# Design review: a nanobody against the RelE toxin

The starting design was a 113-residue nanobody (VHH) modelled against the addiction module toxin RelE from Methanosphaera. All three CDR loops and part of the framework lay on a surface that mixes hydrophobic side chains with glutamates.

Target sequence: MTYEVTMEKDLDKKLEEIQSVNFKEYTLFTKKVEQIQNYAPIMKNHRIHFNTFEKPLQDFKWVEVNDKILVFKLDTIKQEIHLCEYLPQEEVFE

Starting nanobody: DVQLVESGGGLVQPGGSLRLSCAASESYFSHRSSAWYRQGPGEQRELVAVILPNGFALYADSVKGRFTISRDNAKNMVYLLMSNLRPEDTAVYYCNRYRSDPWGQGTQVTVSS

A model of the two together, with the target as the first chain:
Amino acid sequence: MTYEVTMEKDLDKKLEEIQSVNFKEYTLFTKKVEQIQNYAPIMKNHRIHFNTFEKPLQDFKWVEVNDKILVFKLDTIKQEIHLCEYLPQEEVFE
Amino acid sequence: DVQLVESGGGLVQPGGSLRLSCAASESYFSHRSSAWYRQGPGEQRELVAVILPNGFALYADSVKGRFTISRDNAKNMVYLLMSNLRPEDTAVYYCNRYRSDPWGQGTQVTVSS
Repeated sequence: MTYEVTMEKDLDKKLEEIQSVNFKEYTLFTKKVEQIQNYAPIMKNHRIHFNTFEKPLQDFKWVEVNDKILVFKLDTIKQEIHLCEYLPQEEVFE
Repeated sequence: DVQLVESGGGLVQPGGSLRLSCAASESYFSHRSSAWYRQGPGEQRELVAVILPNGFALYADSVKGRFTISRDNAKNMVYLLMSNLRPEDTAVYYCNRYRSDPWGQGTQVTVSS
């Protein structure tokens, strides 16, 4: 069962710009989203975990892609993935 | 060495509002994620909200819809607007860059009748 993907409007706008300027980065981003969609339904059964923000924000997750991070929220009940932001890791954690 | 000064706390009744401010020396908050934490009596410090450099905010479910984190880079300030306050929001509130070690004194928020 494939999770439905939604995203913040500002992120959608950012991705349109990336698509026009750096198609390779855009392609790797979309492949990462597909990987998240494939892992979400099976991750508990295989002890697969995404990086999370610490409690009590653990519903927000992140993964590395293109030397940046993709921040997203995963809803296992509604089977939804909401993409929140895509930015350099140092802007979040440094 | 950076100095962090939290302010704006106080005693309020349930349902009330407060605006917390966080001042830092120099350009401490520019181009970084900032956060508010809180620590209740006998509890560990817990994360309340994070604001990313682009302005996207993450909130704990317990405060979502009631609290708003914001920042003013020109003034090197971070804020937490708290509304519809509840007794369980009683804590000392601290600001910092996300996951950074130096801590200020915090500002006490007490929500009680």

Numbering is sequential along each chain, not by an antibody scheme. CDR1 followed the target's C-terminal backbone from Glu91 to Glu94. CDR2 covered a patch including target Leu57, Phe60 and Glu85, while CDR3 met target Phe53, Glu54 and Phe93. All structures and binding outcomes here were computed, and none was measured.

## 1. Asn54Phe, Phe56Ser, Leu58Met

In the binder's CDR2, Asn54 hydrogen-bonded to target Glu85, Phe56 lay against target Glu8 and Cys84, and Leu58 touched target Phe53 and Phe60. With all three replaced, predicted binding was weaker than for the starting design. No reliable pose emerged, though losing a hydrogen bond and an aromatic contact may have contributed.

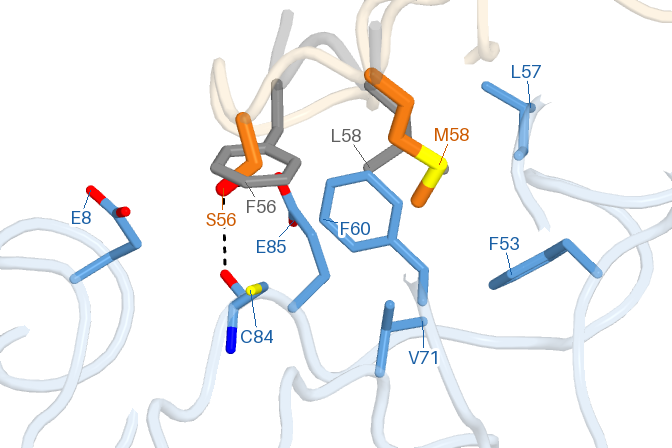
Leu58Met and Phe56Ser near target Glu8, Phe53, Phe60 and Cys84, with old side chains gray, new ones orange and target residues blue. In every panel, a dashed line is a polar contact in that particular model; the discussion ignores those that don't recur across predictions.

## 2. His31Tyr, Arg32Met, Tyr98Phe

Binder His31 grazed target Glu91, Arg32 bonded to the backbone of target Glu94, and Tyr98 hydrogen-bonded to target Glu54. The substitutions were expected to hurt. The variant could not be placed with confidence, but neither methionine nor phenylalanine can supply those side-chain hydrogen bonds.

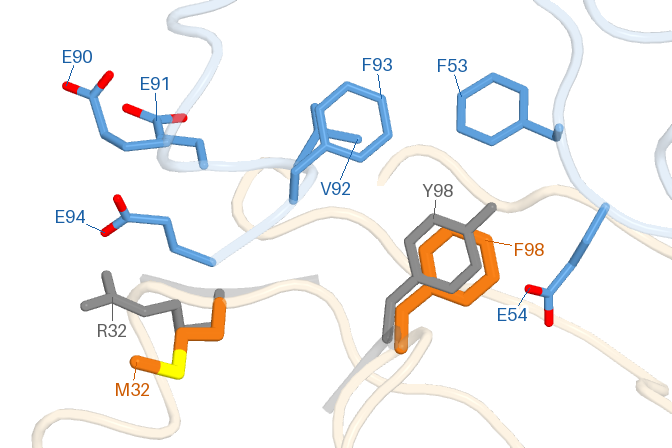
Tyr98Phe and Arg32Met near target Phe53, Glu54, Phe93 and Glu94.

## 3. Arg32Tyr, Leu58Gln, Arg99Leu

Binder Arg32 reached target Glu94, Leu58 met two target phenylalanines, and Arg99 formed a salt bridge with target Glu54. Replacing them was predicted to destabilize the complex. The pose was uncertain, although removing two positive charges plausibly suited this acidic surface poorly.

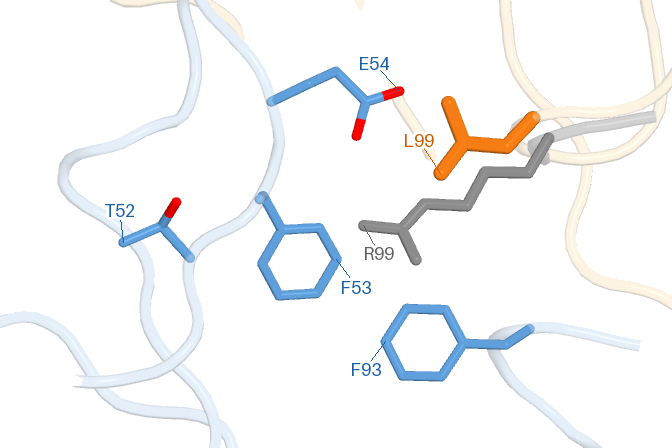
Arg99Leu, laid onto the starting pose, near target Phe53, Glu54 and Phe93.

## 4. Leu58Asn, Tyr98Phe, Arg99Tyr

Binder Leu58 rested on target Phe53 and Phe60, while the binder's Tyr98 and Arg99 both engaged target Glu54. This variant was predicted to diminish binding. Its contacts were unresolved, but it gave up both the hydroxyl and the charge that had held that glutamate.

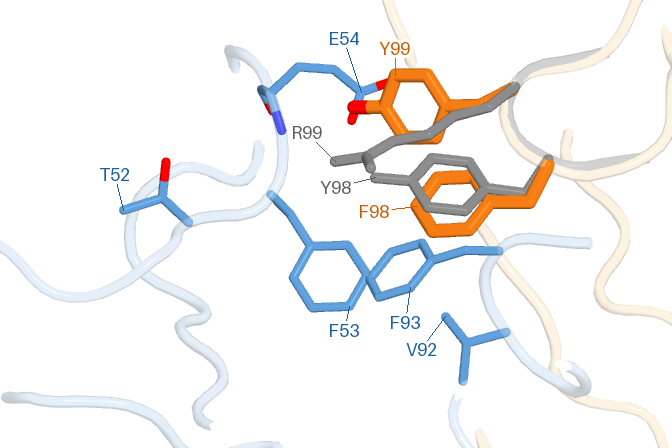
Tyr98Phe and Arg99Tyr, laid onto the starting pose, near target Phe53, Glu54 and Phe93.

## 5. Arg32Glu, Ser33Tyr, Asn54Ser

Binder Arg32 and Ser33 bonded to the target's C-terminal backbone, and Asn54 to target Glu85. Predicted binding came out weaker, with no dependable pose. An added acid among glutamates, or a bulky ring close to the target backbone, could have been responsible.

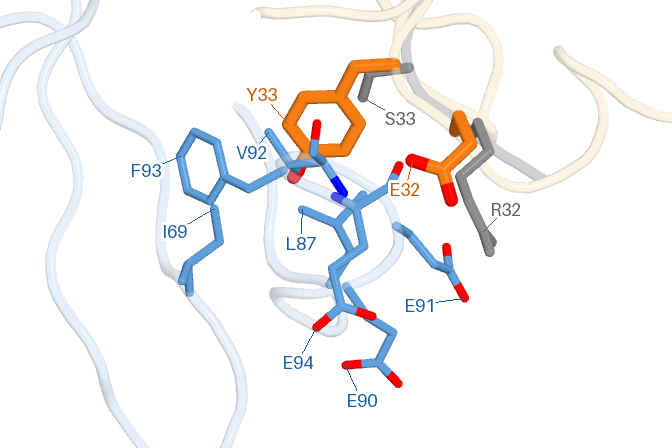
Ser33Tyr and Arg32Glu, laid onto the starting pose, near target Glu90, Glu91, Val92 and Glu94.

## 6. Ser33Thr, Tyr98Arg

Binder Ser33 bonded to the backbone of target Glu91 and Val92, and Tyr98 nestled among target Phe53, Glu54, Val92 and Phe93. The pair was expected to hurt, so the starting design remained the current lead. Without a trustworthy pose, crowding by threonine and lost ring packing were only possibilities.

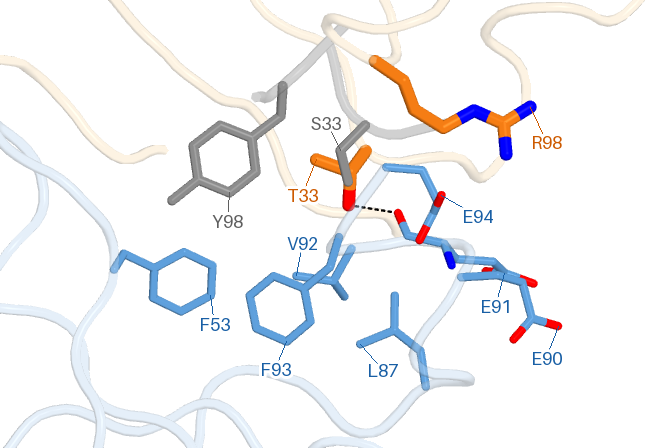
Tyr98Arg and Ser33Thr near target Phe53, Glu91, Val92 and Phe93.

## 7. Ser33Ala, Leu52Phe, Phe56Tyr

Binder Ser33 held target Glu91 and Val92, Leu52 touched target Glu85 and Val92, and Phe56 met target Glu8 and Cys84. Predicted binding was far stronger, and this variant became the current lead.

Binder Phe52 additionally reached target Phe53, Val71 and Leu87, and Tyr56 added target Glu85. Binder Ala33 kept only the backbone-to-backbone bond with target Glu91, and Arg32 lost its bond to target Glu94. Fuller coverage of the hydrophobic patch probably outweighed these losses, although no substitution was tested alone.

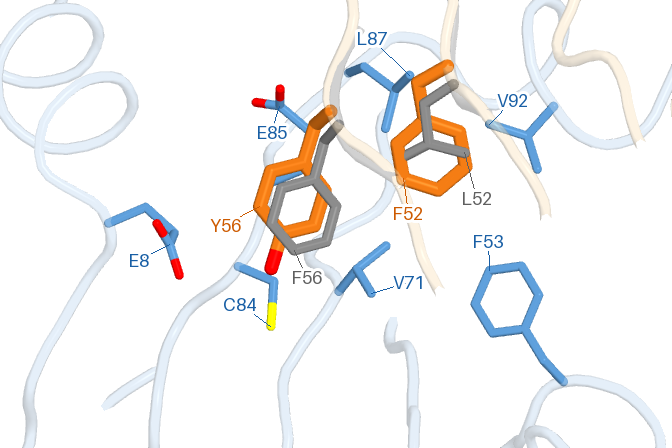
Leu52Phe and Phe56Tyr near target Glu8, Val71, Glu85, Leu87 and Val92.

## 8. Arg32Lys, Asn54Ser, Leu58Met

In the current lead, Arg32 lay against target Glu91 and Glu94, Asn54 bonded to target Glu85, and Leu58 touched target Phe53 and Phe60. Together the substitutions were predicted to boost binding, and all were carried forward.

Binder Lys32 bonded to the backbone of target Glu90, Ser54 preserved the bond to target Glu85, and Met58 added target Leu57. Binder Tyr56 also gained target Phe60, while Phe52 lost target Phe53. These conservative changes may have refined the fit. Two had appeared in variants 1 and 5, so accompanying substitutions evidently mattered.

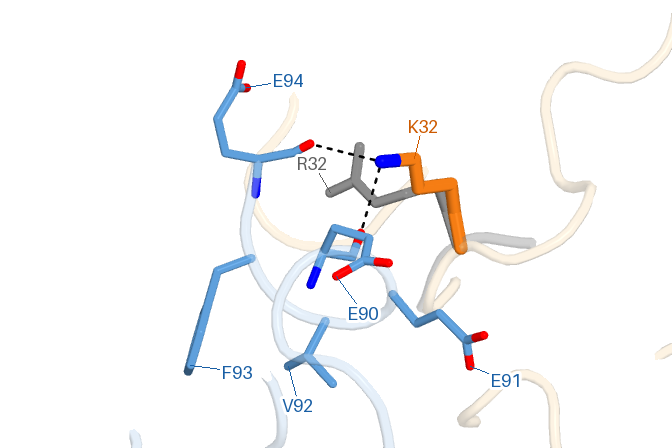
Arg32Lys near target Glu90, Glu91 and Glu94.

## 9. Lys32Arg, Ala33Lys, Ser54Arg

Binder Lys32, Ala33 and Ser54 hydrogen-bonded to target Glu90, Glu91 and Glu85, respectively. Exchanging them was predicted to destabilize the complex greatly.

Binder Arg32 and Lys33 bonded instead to the backbone of target Glu94 and Val92, and CDR3 lost hydrophobic contacts. Binder Arg54 gave up target Glu85 and sat near target Lys14. Charge repulsion and excess bulk at binder position 33 were likely causes.

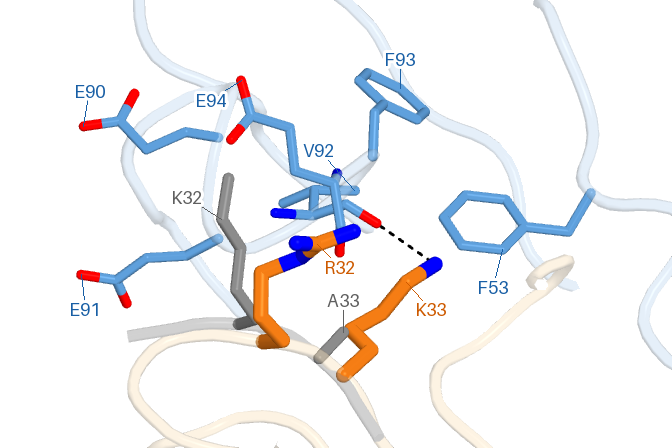
Ala33Lys and Lys32Arg near target Glu90, Glu91, Val92 and Glu94.

## 10. Ser34Ala, Ser54Thr

Binder Ser34 had no consistent target contact, while Ser54 bonded to target Glu85. The pair was predicted to stabilize the complex, and the variant became the current lead.

Binder Thr54 kept the hydrogen bond and also packed against that glutamate, perhaps through its extra methyl group. Binder Ala34 still made no lasting contact, but an indirect contribution could not be excluded.

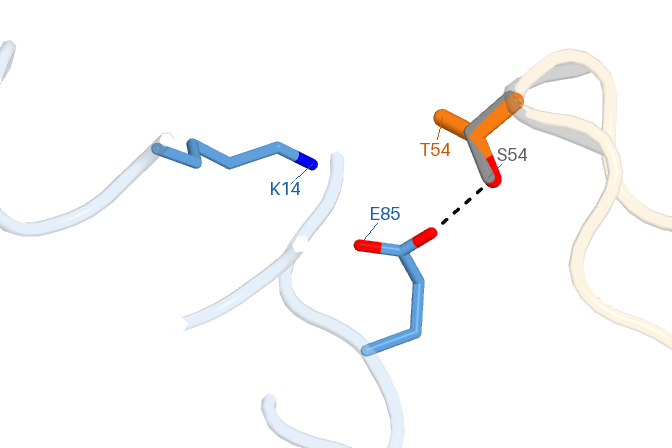
Ser54Thr near target Lys14 and Glu85.

## 11. Lys32Tyr, Pro53Ser, Met58Ile

Binder Lys32 bonded to target Glu90, Pro53 rested on target Glu91, and Met58 spanned target Phe53, Leu57 and Phe60. The variant's predicted binding was much weaker.

The nanobody shifted. Its Tyr32 bonded to target Glu90, and Ser53 to target Lys14 and Glu85. However, Ile58 lost target Phe53, Phe52 lost target Leu87, and Ala33 lost its backbone bond. New hydrogen bonds apparently could not make up for the disturbed seating.

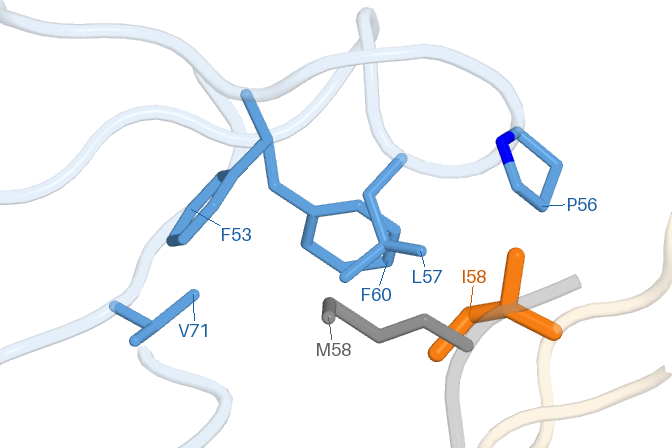
Met58Ile near target Phe53, Pro56, Leu57 and Phe60.

## 12. Tyr59Gln, Tyr98Gln

Binder Tyr59 only brushed target Leu57, whereas Tyr98 packed among target Phe53, Val92 and Phe93 and bonded to target Glu54. The two glutamines were predicted to diminish binding.

Binder Gln59 remained marginal, and Gln98 merely skimmed target Phe53 and Val92. Losing the ring and hydroxyl at position 98 was the likelier cause.

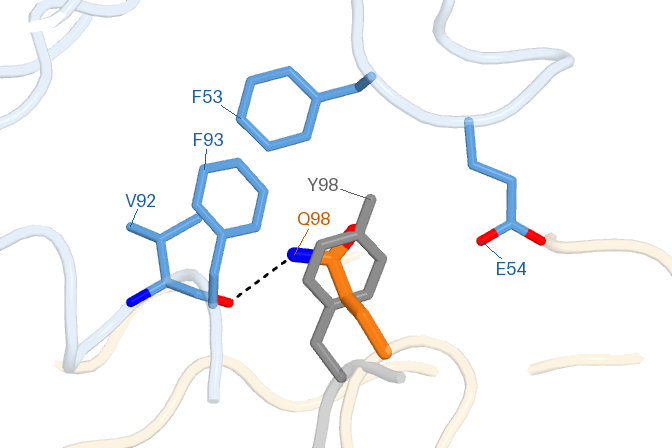
Tyr98Gln near target Phe53, Glu54, Val92 and Phe93.

## 13. Tyr56Leu, Met58Tyr, Tyr98Asn

Binder Tyr56 and Met58 shared target Phe60, while binder Met58 and Tyr98 shared target Phe53. Changing all three was expected to hurt severely. No convincing pose resulted, perhaps because packing was disrupted in CDR2 and CDR3 at once.

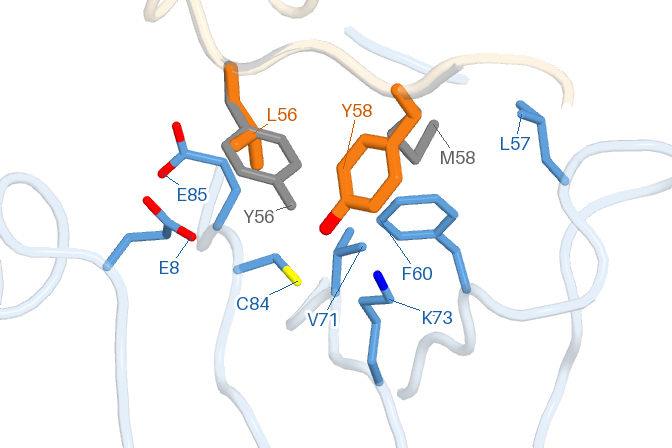
Met58Tyr and Tyr56Leu, laid onto the current lead's pose, near target Leu57, Phe60 and Cys84.

## 14. Val50Pro, Tyr56His, Arg99Tyr

Binder Val50 touched target Leu57, Tyr56 covered target Glu8, Phe60, Cys84 and Glu85, and Arg99 paired with target Glu54. Predicted binding was far weaker, and the placement was uncertain. Proline may have distorted the base of CDR2, while tyrosine could not replace the salt bridge.

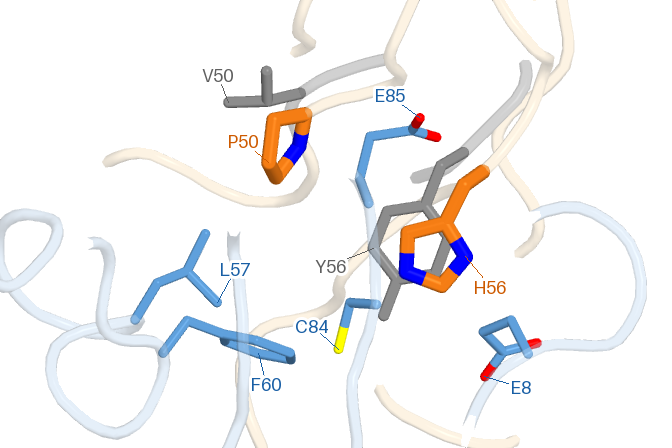
Tyr56His and Val50Pro near target Glu8, Leu57, Phe60 and Cys84.

## 15. Pro53Ser, Met58Glu

Binder Pro53 met target Glu91, and Met58 lay on target Phe53, Leu57 and Phe60. These substitutions were predicted to destabilize the complex sharply. The pose was unresolved, but a charge on that hydrophobic patch would probably be costly, and removing proline may have loosened the loop.

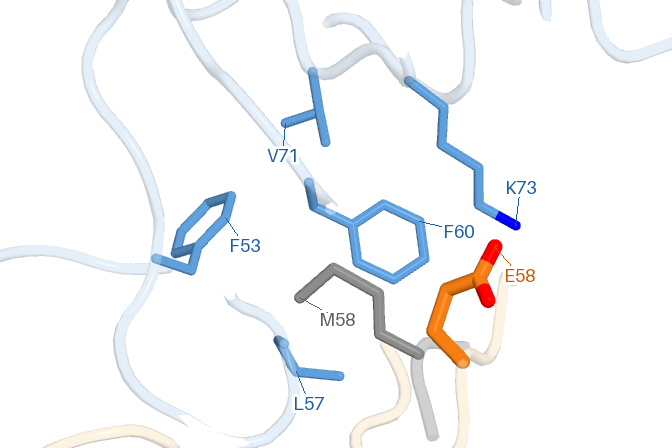
Met58Glu near target Phe53, Leu57 and Phe60.

## 16. Thr54Lys, Tyr56His

Binder Thr54 hydrogen-bonded to target Glu85, which binder Tyr56 also touched. The variant was predicted to diminish binding greatly and gave no reliable pose. Although lysine might seem a natural partner for glutamate, target Lys14 lay nearby and may have repelled it, as suspected for arginine in variant 9.

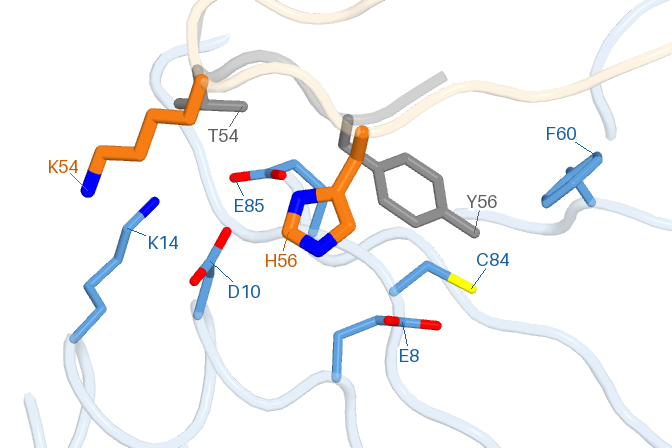
Tyr56His and Thr54Lys near target Glu8, Lys14 and Glu85.

## 17. Phe52Leu, Tyr56Leu, Met58Gln

Binder Phe52 contacted target Val71, Glu85, Leu87 and Val92, while the binder's Tyr56 and Met58 both met target Phe60. Much weaker binding was predicted. New contacts could not be assigned, but removing two rings and adding a polar amide probably eroded CDR2's hydrophobic face.

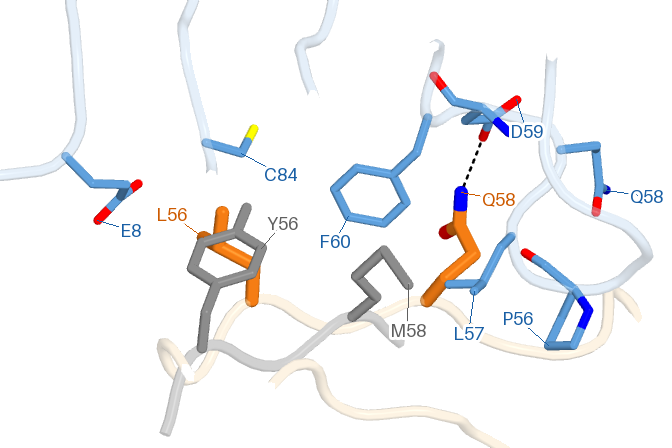
Met58Gln and Tyr56Leu near target Glu8, Leu57, Phe60 and Cys84.

## 18. His31Tyr, Phe52Asn, Tyr56Phe

Binder His31 leaned on target Glu91, Phe52 covered target Val71, Leu87 and Val92, and Tyr56 lay by target Cys84 and Glu85. The combination was expected to hurt badly. With the pose in doubt, the chief suspect was the small, polar asparagine replacing a well-packed ring.

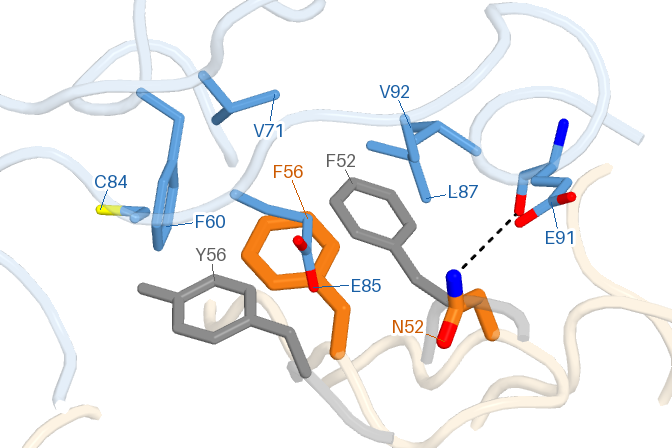
Tyr56Phe and Phe52Asn near target Val71, Glu85, Leu87 and Val92.

## The resulting design

Variant 10 was the best overall, with a confidently modelled interface and far stronger predicted binding than the start. It carried Arg32Lys, Ser33Ala, Ser34Ala, Leu52Phe, Asn54Thr, Phe56Tyr and Leu58Met.

Final sequence: DVQLVESGGGLVQPGGSLRLSCAASESYFSHKAAAWYRQGPGEQRELVAVIFPTGYAMYADSVKGRFTISRDNAKNMVYLLMSNLRPEDTAVYYCNRYRSDPWGQGTQVTVSS

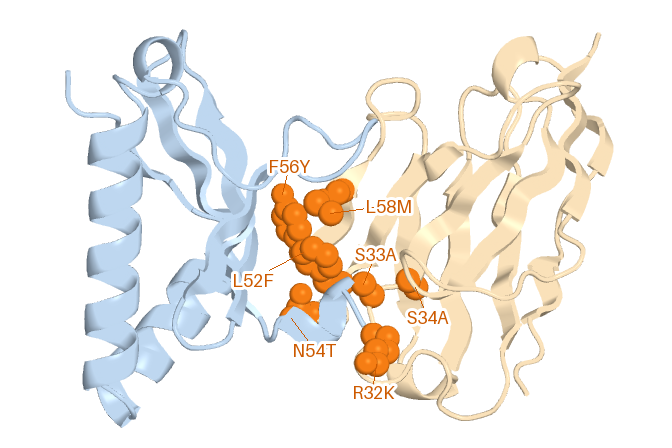
The whole final complex, with the target pale blue, the binder pale orange and side chains that differ from the start as orange spheres.

## What this target wants from a binder

The predictions favored a hydrophobic CDR2 face: Phe52 against target Val71, Leu87 and Val92, Tyr56 against target Phe60 and Cys84, and a flexible, nonpolar Met58 across target Phe53, Leu57 and Phe60. Binder position 54 did best with a small, neutral hydrogen-bond donor for target Glu85.

In CDR1, they favored a small residue at 33, whose backbone paired with target Glu91, beside a basic one at 32. In CDR3, they favored keeping Tyr98 and Arg99, which both held target Glu54 and packed against target Phe93.

Because substitutions always came in groups, individual preferences remain inferences. Still, the predictions argued against bulk at binder position 33, loss of Pro53, positive charge at 54, polar residues at 58, and removal of the rings at 52, 56 or 98.